Client: How does a binder grip a surface that mixes oily side chains with acidic ones? Covering the first is favorable, but burying a carboxylate without a partner is costly.

Consultant: That is the problem at this site on a bacterial BrnT family toxin. Aromatic and aliphatic residues lie beside aspartate-rich loops, so a binder has to match both shape and polarity.

Client: The target sequence is: MKEIIFEWDENKNQLNKVKHRIDFEEAKTVFYDDDAILFDDPDHSLEEERFLILGITEHDKLCIVSHCYRGEDNIIRIISARKATKNETKTYIRFAGGGRL

The starting nanobody is: QVQLQESGGGLVQAGGSLRLSCATSTHVLVSRNIAWFRQAPGKEREFVAVLNLLFRSTDYANSVKNRFTISRDNAKNTVYLQMNSLKPEDTAVYYCAAFGLGTLSYTPANVKNWGQGTQVTVSS

This is the structural model for those sequences.
């Protein structure tokens, strides 16, 4: 059974912490939100396919986390994280049925 | 609107094959991991297979490994269970079940919603 590994660029992590007040260690916890929602990221690059996950962190923040898959899909690379918009919050509540919020 | 609806059950001879289908809605395929469970007469529902969308993995009960394959078709919003080399012991009602994406434990207690079930009967 493959073990899932999280990775990121530490410089981007520090920039994300300053800009959004969310570091990638906290963003990682969104992947364990039972009510998380996964989307394709429409801003595809030629070199990699990117995805968005919307979910609640261990500190009860609703966040969007941009990520991609590396290796044989056993590595999740966190690219950025930010707080959810008003519309994204509505989407989360609709799909989750009011879970942790 | 119908969230989970199974089809494809029936009567088959031992050694035969069946493909079960679980029709879903679009939002289920982006917010839920879909698993198959089965319930034989007089037994509790047991895990068969799961497709984990977030970690891009599949898992199977030991009793069905290498005989059953779970897959999906995003264009049709459908999850499949291909069952090969069927045995009389595989006779059961098969249910699809939805779990949250971050689920760590695929037990009946953690199911968000169940399908109605489809009967599979394997004759000797």
């Amino acid at each position: 059974m493959k073990e899932i590994i999280f990775e990121w660029d530490e410089n981007k992590n520090q920039l994300n912490k300053v800009k959004h007040r969310i570091d990638f260690e906290e963003a990682k916890t969104v992947f364990y939100d039972d009510d998380a929602i996964l989307f394709d990221d429409p801003d595809h690059s030629l070199e990699e396919e990117r995805f968005l996950i919307l979910g609640i962190t261990e500190h009860d923040k609703l966040c969007i986390v941009s990520h991609c898959y590396r290796g044989e899909d056993n590595i999740i690379r966190i690219i950025s994280a930010r707080k959810a918009t008003k519309n994204e919050t509505k989407t989360y509540i609709r799909f989750a049925g009011g879970g942790r919020l | 609107q119908v969230q989970l609806q199974e089809s494809g059950g029936g009567l088959v001879q031992a050694g035969g094959s069946l493909r079960l289908s679980c029709a879903t809605s679009t939002h289920v395929l982006v917010s839920r991991n879909i698993a198959w469970f089965r319930q034989a007469p007089g037994k509790e529902r047991e895990f068969v297979a799961v497709l984990n969308l977030l970690f891009r993995s599949t898992d199977y009960a030991n009793s069905v490994k290498n005989r059953f394959t779970i897959s999906r078709d995003n264009a049709k919003n459908t999850v499949y269970l291909q069952m090969n080399s069927l045995k009389p012991e595989d006779t059961a009602v098969y249910y699809c079940a939805a779990f949250g994406l971050g689920t760590l434990s695929y037990t009946p207690a953690n199911v968000k919603n169940w399908g109605q079930g489809t009967q599979v009967t394997v004759s000797s």

Consultant: We number each chain sequentially, without an antibody numbering scheme. All structures and outcomes here come from computation, not from experimental measurement. Each candidate is built on the running best and compared with it, beginning with the starting nanobody.

Client: Take V30Y with G100R. The binder's Val30, in CDR1, forms a backbone-to-backbone hydrogen bond with target Leu38, while Gly100, in CDR3, only grazes target Asp34.

Consultant: The pair is predicted to bind much more weakly, and no reliable binding arrangement emerges. Both side chains grow considerably, so crowding is plausible, but either edit could be responsible.

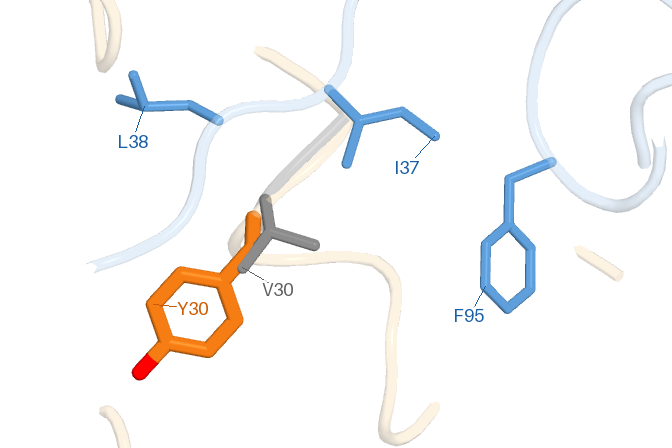
V30Y near target Ile37, Leu38 and Phe95, with the old side chain gray, the new one orange and target residues blue. Each close-up shows one of several predicted models, with close polar atoms joined by dashes; the text goes by what most predictions agree on, which may be fewer bonds.

Client: What about R56G? This CDR2 arginine lies against target Phe51, Tyr69 and Asp73, forming a salt bridge with the aspartate.

Consultant: The modelled interaction gets far weaker, and the nanobody's placement becomes uncertain. Arginine offers a long stem for packing and a positive tip for an acidic neighbor. Losing both probably explains the result.

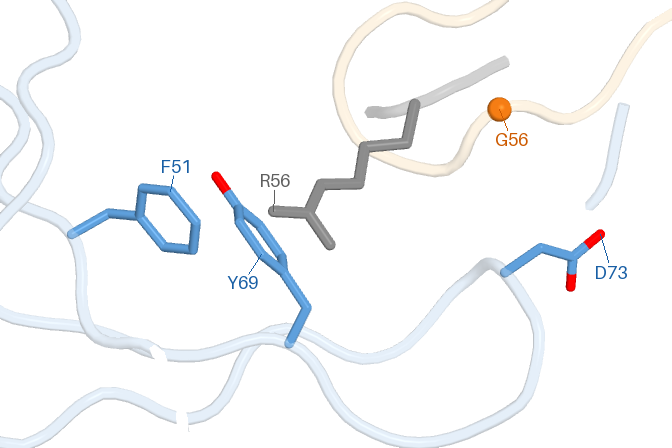
R56G beside target Phe51, Tyr69 and Asp73.

Client: And S31T with G100L? Ser31, in CDR1, touches target Phe95, and Gly100 sits at the edge of target Asp34.

Consultant: These edits are predicted to destabilize the complex severely, leaving no dependable model. Leucine may be too bulky and oily beside that aspartate, though the threonine could also be at fault.

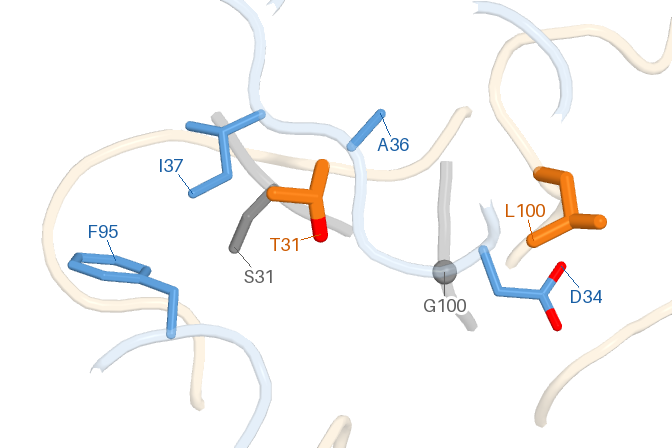
S31T and G100L with target Asp34, Ala36, Ile37 and Phe95.

Client: Next is V30N with G102P. Val30 has its backbone bond to target Leu38, and Gly102, in CDR3, has one to target Asp33.

Consultant: This candidate is predicted to bind more tightly and becomes the running best. Asn30 keeps the Leu38 bond, while Pro102 gives up the Asp33 bond and rests against target Phe31 and Tyr32.

The nanobody also shifts. Its Arg32 now touches target Asp34 and hydrogen-bonds to that residue's backbone, and its Leu53 meets target Leu38. Meanwhile, its Leu54 leaves target Ile53, and Arg56 stops packing against target Tyr69 and Asp73. Covering aromatic rings with proline may help, but the two edits and the shift cannot be separated.

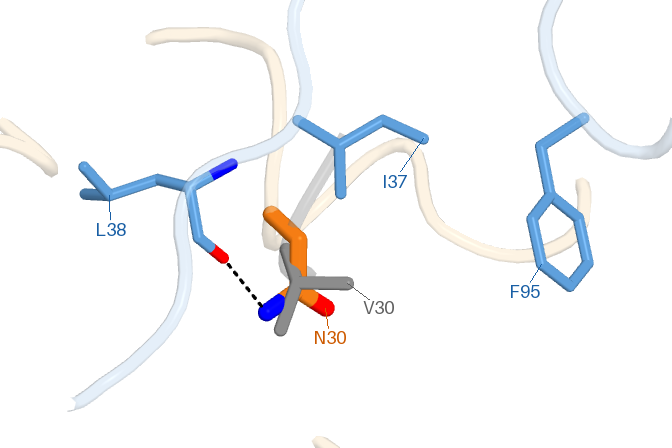
V30N near target Ile37, Leu38 and Phe95.

Client: How does I34M fare? The binder's Ile34, in CDR1, has no consistent contact with the target.

Consultant: The modelled interaction gets stronger, so Met34 is carried forward. It makes no consistent target contact either, so contacts don't explain the gain. Methionine might alter the packing that supports the loops.

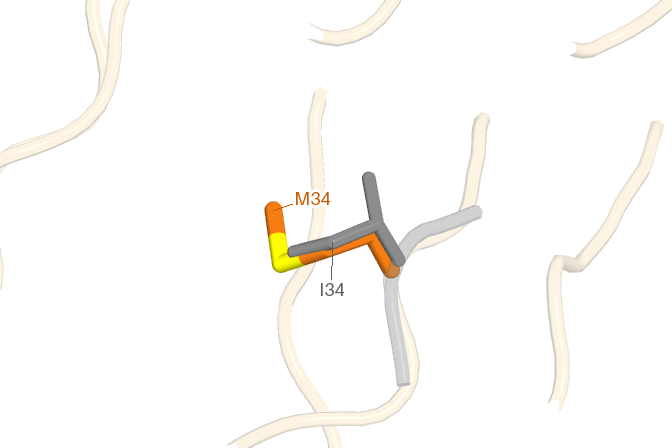
I34M, with no target residue close enough to be drawn.

Client: Consider S31T with S105D. In the running best, Ser31 hydrogen-bonds to the backbone of target Ala36, and Ser105, in CDR3, touches target Met1.

Consultant: Together they are predicted to bind worse. Thr31 presses against target Ala36 and Ile37 without the hydrogen bond, and Asp105 finds no lasting partner. Threonine still has a hydroxyl, but its extra methyl may turn that group away from the backbone.

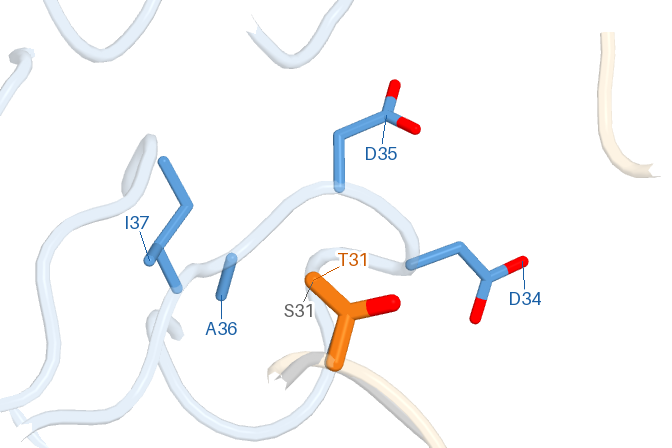
S31T beside target Asp34, Asp35, Ala36 and Ile37.

Client: What happens with F55G and L101K? Phe55, in CDR2, nestles among target Ile4, Tyr69, Asp73 and Asn74. Leu101, in CDR3, now just brushes target Phe31 and Ile53.

Consultant: Predicted binding is far worse, with no trustworthy placement. Removing the phenyl ring presumably leaves a gap, while lysine brings a charge toward oily residues. Either could be costly.

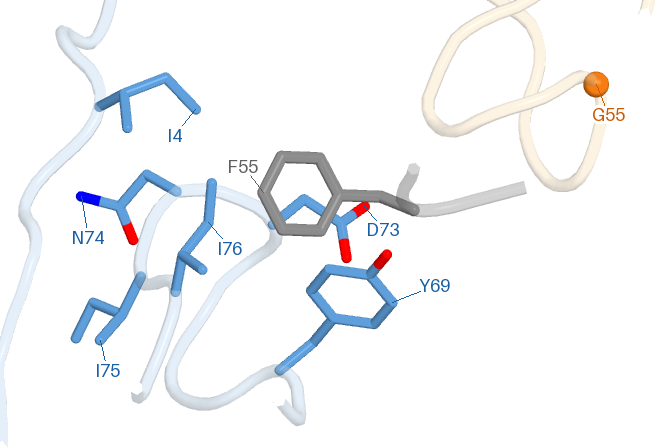
F55G laid onto the earlier design's pose, near target Ile4, Tyr69, Asp73, Asn74 and Ile76.

Client: And S57T? This CDR2 serine makes only glancing contact with target Asp73.

Consultant: The modelled interaction is essentially unchanged, and Ser57 stays. Threonine sits more fully against Asp73, but a methyl probably has little to offer a charged loop residue.

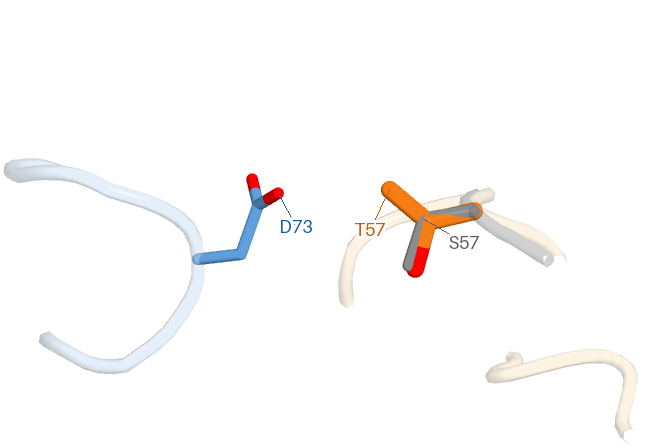
S57T next to target Asp73.

Client: Suppose S31T comes with P102V. Ser31 bonds to the target's Ala36 backbone, and Pro102 covers target Phe31 and Tyr32.

Consultant: The combination is predicted to bind more weakly. Val102 keeps both aromatic contacts and also reaches target Ile4, but Thr31 again trades the hydrogen bond for contact with target Ala36 and Ile37. That recurring loss makes threonine the likelier cause.

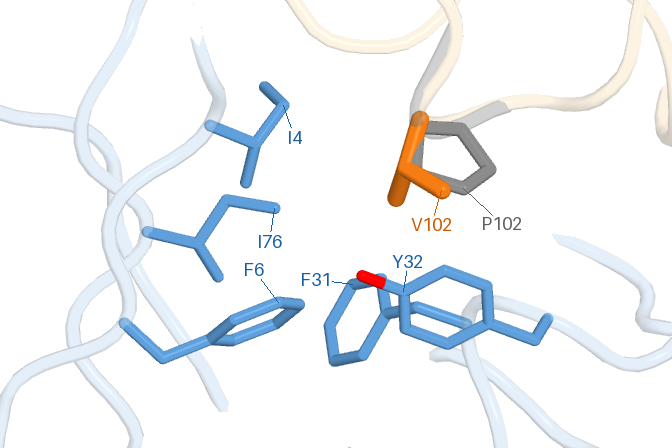
P102V among target Ile4, Phe6, Phe31, Tyr32 and Ile76.

Client: What of G100S with L101K? Gly100 skims target Asp34, and Leu101 lightly touches target Phe31 and Ile53.

Consultant: The modelled interaction gets much weaker, despite attractive new contacts. Lys101 packs against Phe31 and Ile53 and hydrogen-bonds to the backbones of target Asp33 and Ala36. The binder's Leu54 gains a backbone bond to target Tyr69. Ser100 still only skims Asp34, and the binder's Lys112 stops packing against that aspartate. Loop strain might outweigh the additions, but the contacts don't settle it.

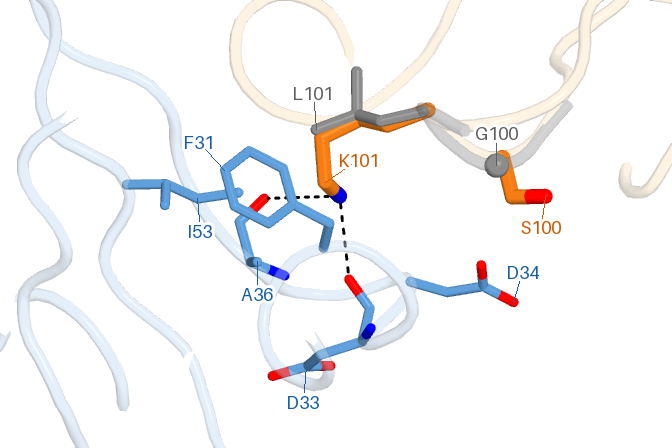
L101K and G100S with target Phe31, Asp33, Asp34, Ala36 and Ile53.

Client: Now pair S31T, at the hydrogen bond to target Ala36, with G100S, at the fringe of target Asp34.

Consultant: That is predicted to destabilize the complex greatly. Thr31 touches target Ala36 and Ile37 but lacks the bond, and Ser100 adds no real contact. As in the previous candidate, Leu54 gains the bond to target Tyr69 and Lys112 loses its packing on Asp34. Ser100 may cause that rearrangement, though its share of the penalty is unclear.

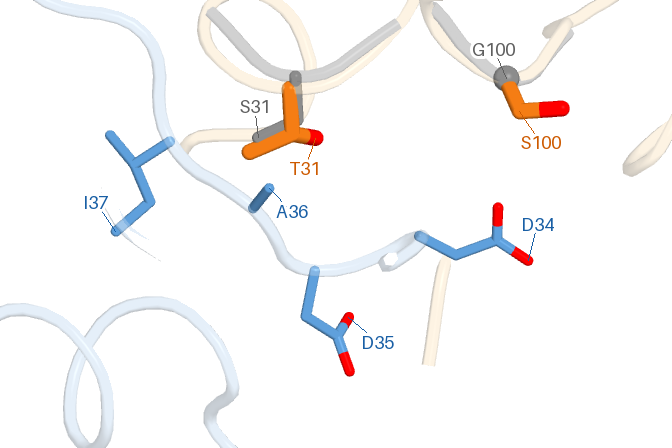
S31T and G100S near target Asp34, Asp35, Ala36 and Ile37.

Client: What does L101K do alone, replacing the leucine that brushes target Phe31 and Ile53?

Consultant: It is predicted to bind far worse, and the complex cannot be modelled with confidence. In this loop, with Pro102 next door, lysine may struggle to satisfy its charge without strain.

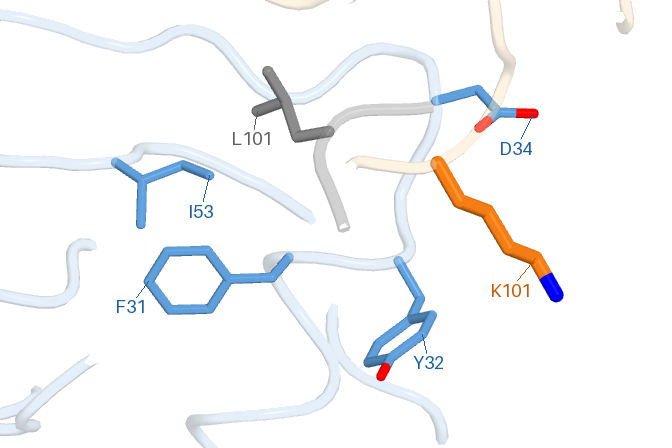
L101K laid onto the earlier design's pose, near target Phe31, Tyr32, Asp34 and Ile53.

Client: How about P102V with S105D? Pro102 lies on target Phe31 and Tyr32, and Ser105 on target Met1.

Consultant: Predicted binding stays about the same, so neither edit is kept. Val102 adds target Ile4, while Asp105 loses Met1. Elsewhere, the binder's Ser31 picks up target Phe95 and its Leu104 leaves target Asn74. The edits may each be neutral, or they may cancel.

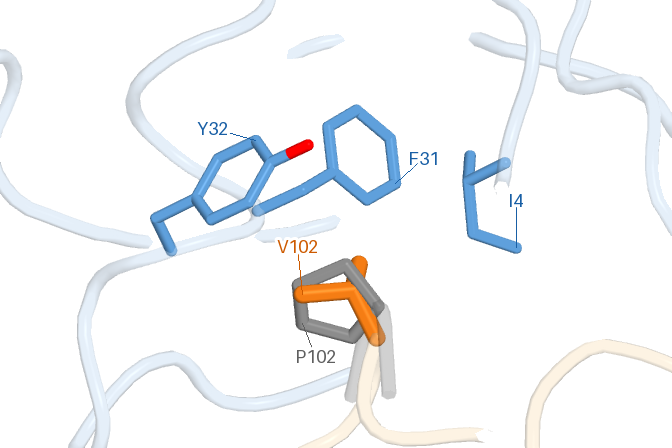
P102V against target Ile4, Phe31 and Tyr32.

Client: And S31T by itself, where serine bonds to the backbone of target Ala36?

Consultant: The modelled interaction weakens sharply. Thr31 contacts target Ala36 and Ile37 but forms no hydrogen bond, which suggests that added packing cannot replace a well-aimed hydroxyl. This isolates threonine as harmful, although the contacts don't explain why the penalty is milder alongside S105D or P102V.

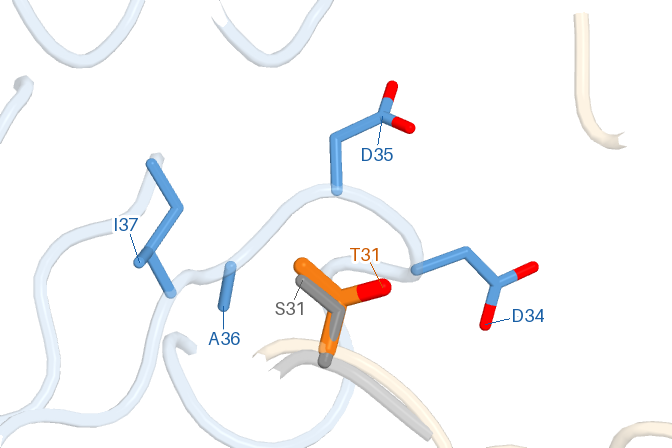
S31T with target Asp34, Asp35, Ala36 and Ile37.

Client: Take L101K with P102V. Leu101 has slight contact with target Phe31 and Ile53, and Pro102 rests on target Phe31 and Tyr32.

Consultant: This pair is predicted to stabilize the complex and becomes the running best. Lys101 packs against target Phe31, Ala36 and Ile53 and hydrogen-bonds to the backbones of Asp33 and Ala36. Val102 covers target Ile4, Phe31 and Tyr32, while the binder's Leu104 loses target Asn74.

Lysine's hydrocarbon stem suits the oily residues, and its amine suits backbone carbonyls. Yet it is harmful in every candidate that retains Pro102, even one with similar bonds. Replacing the rigid proline plausibly lets the loop make those bonds without strain.

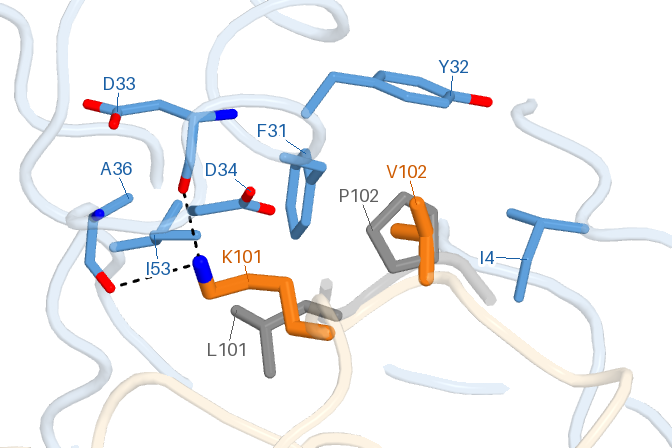
L101K and P102V with target Ile4, Phe31, Tyr32, Asp33, Ala36 and Ile53.

Client: What about T26P with L54I? Thr26, in CDR1, grazes target Phe95. Leu54, in CDR2, fits against target Phe31, Leu38 and Tyr69.

Consultant: The candidate is predicted to bind more weakly. Pro26 remains marginal to Phe95. Ile54 keeps Phe31 and Tyr69 and gains a backbone bond to Tyr69, but exchanges Leu38 for target Ile76. Leucine's branching may fit better, though proline could also distort CDR1.

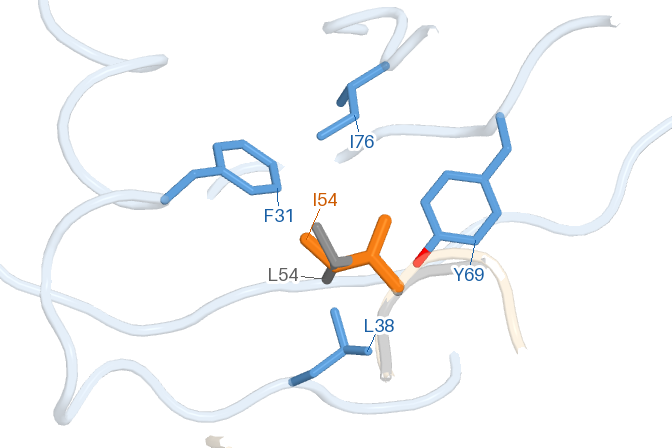
L54I among target Phe31, Leu38, Tyr69 and Ile76.

Client: And S31G, at the serine that hydrogen-bonds to target Ala36?

Consultant: The modelled interaction gets far weaker. Gly31 loses that bond and merely brushes target Asp34, and neighboring Asn30 loses its backbone bond to target Leu38. The binder's Phe55 and Leu104 gain target Ile75 and Asn74, respectively, without making up the difference. Since both threonine and glycine forfeit the Ala36 bond, serine's hydroxyl probably anchors this stretch of CDR1.

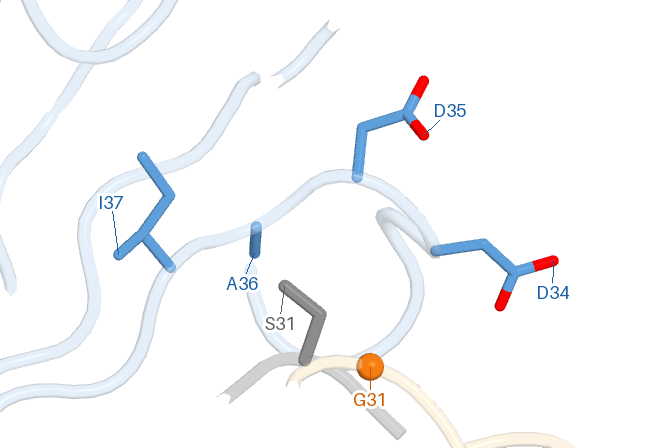
S31G near target Asp34, Asp35, Ala36 and Ile37.

Client: Consider L54S with F55Y. Leu54 contacts target Phe31, Leu38 and Tyr69, while Phe55 contacts target Ile4, Tyr69, Asp73, Asn74 and Ile76.

Consultant: These are predicted to destabilize the complex markedly, and no credible arrangement results. Serine removes hydrophobic bulk, and tyrosine adds a hydroxyl that may not fit. Their effects can't be told apart.

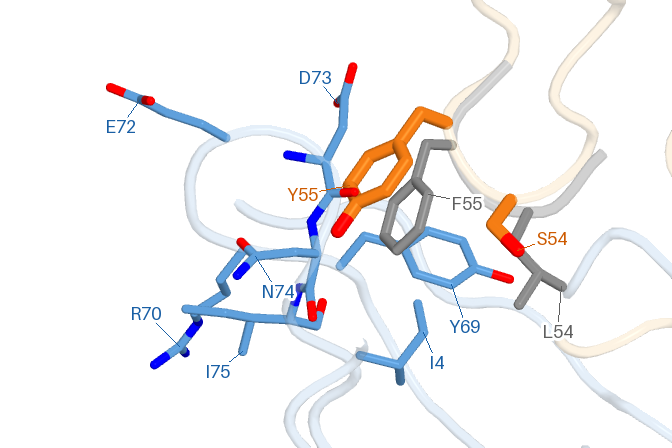
F55Y and L54S laid onto the earlier design's pose, near target Ile4, Tyr69, Asp73, Asn74 and Ile75.

Client: What happens with R32Y and L54D? Arg32, in CDR1, bonds to the backbone of target Asp34 and forms a salt bridge with target Asp35. Leu54 sits against target Phe31, Leu38 and Tyr69.

Consultant: Predicted binding is much worse, again without a reliable placement. Tyrosine cannot supply the salt bridge, and aspartate puts a negative charge on a hydrophobic patch of an already acidic site. Both are plausible liabilities.

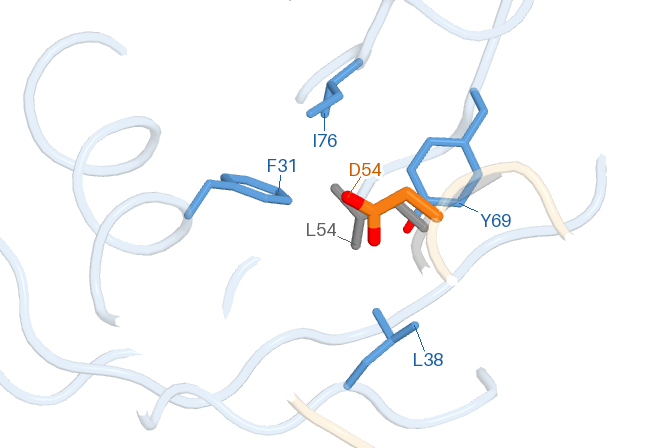
L54D laid onto the earlier design's pose, among target Phe31, Leu38, Tyr69 and Ile76.

Client: Which design comes out best overall?

Consultant: The one carrying V30N, I34M, L101K and G102V, the last by way of proline. It is predicted to bind far more tightly than the starting nanobody, and its interface is modelled with confidence.

Its sequence is: QVQLQESGGGLVQAGGSLRLSCATSTHVLNSRNMAWFRQAPGKEREFVAVLNLLFRSTDYANSVKNRFTISRDNAKNTVYLQMNSLKPEDTAVYYCAAFGKVTLSYTPANVKNWGQGTQVTVSS

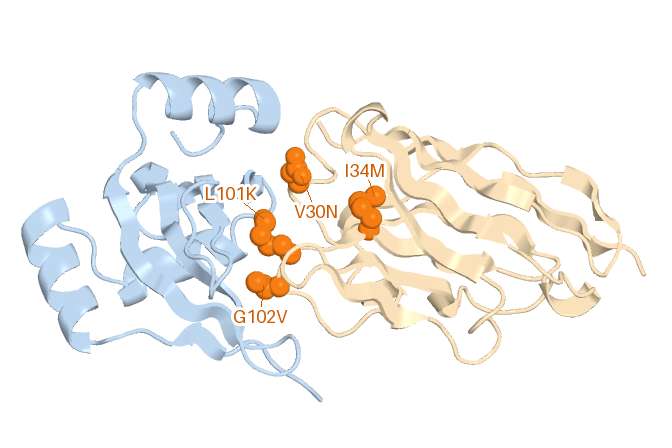
The whole final complex, with the target pale blue, the binder pale orange and side chains that differ from the start as orange spheres.

Client: So what does this target want from a binder?

Consultant: The predictions favor hydrophobic side chains on its oily patch: Leu54 against target Phe31, Leu38 and Tyr69, Phe55 against target Ile4, Tyr69 and Ile76, and Val102 against target Ile4, Phe31 and Tyr32.

They favor positive partners for its acids. In the final model, the binder's Arg32 pairs with target Asp35, Lys112 with Asp34, and Arg56 with Asp40 and Glu49. Of these, only position 56 has support from an edit made alone.

They also favor precise hydrogen bonds to the target's backbone, from Asn30's main chain to Leu38, from Ser31 to Ala36, and from Lys101 to Asp33 and Ala36. That lysine helps only when paired with Val102. Met34 is favored too, without steady target contact.

The predictions argue against threonine or glycine at binder position 31, glycine at 56, and Lys101 beside Pro102. On the weaker evidence of paired edits, they also discourage enlarging Gly100, making position 54 polar or replacing Phe55.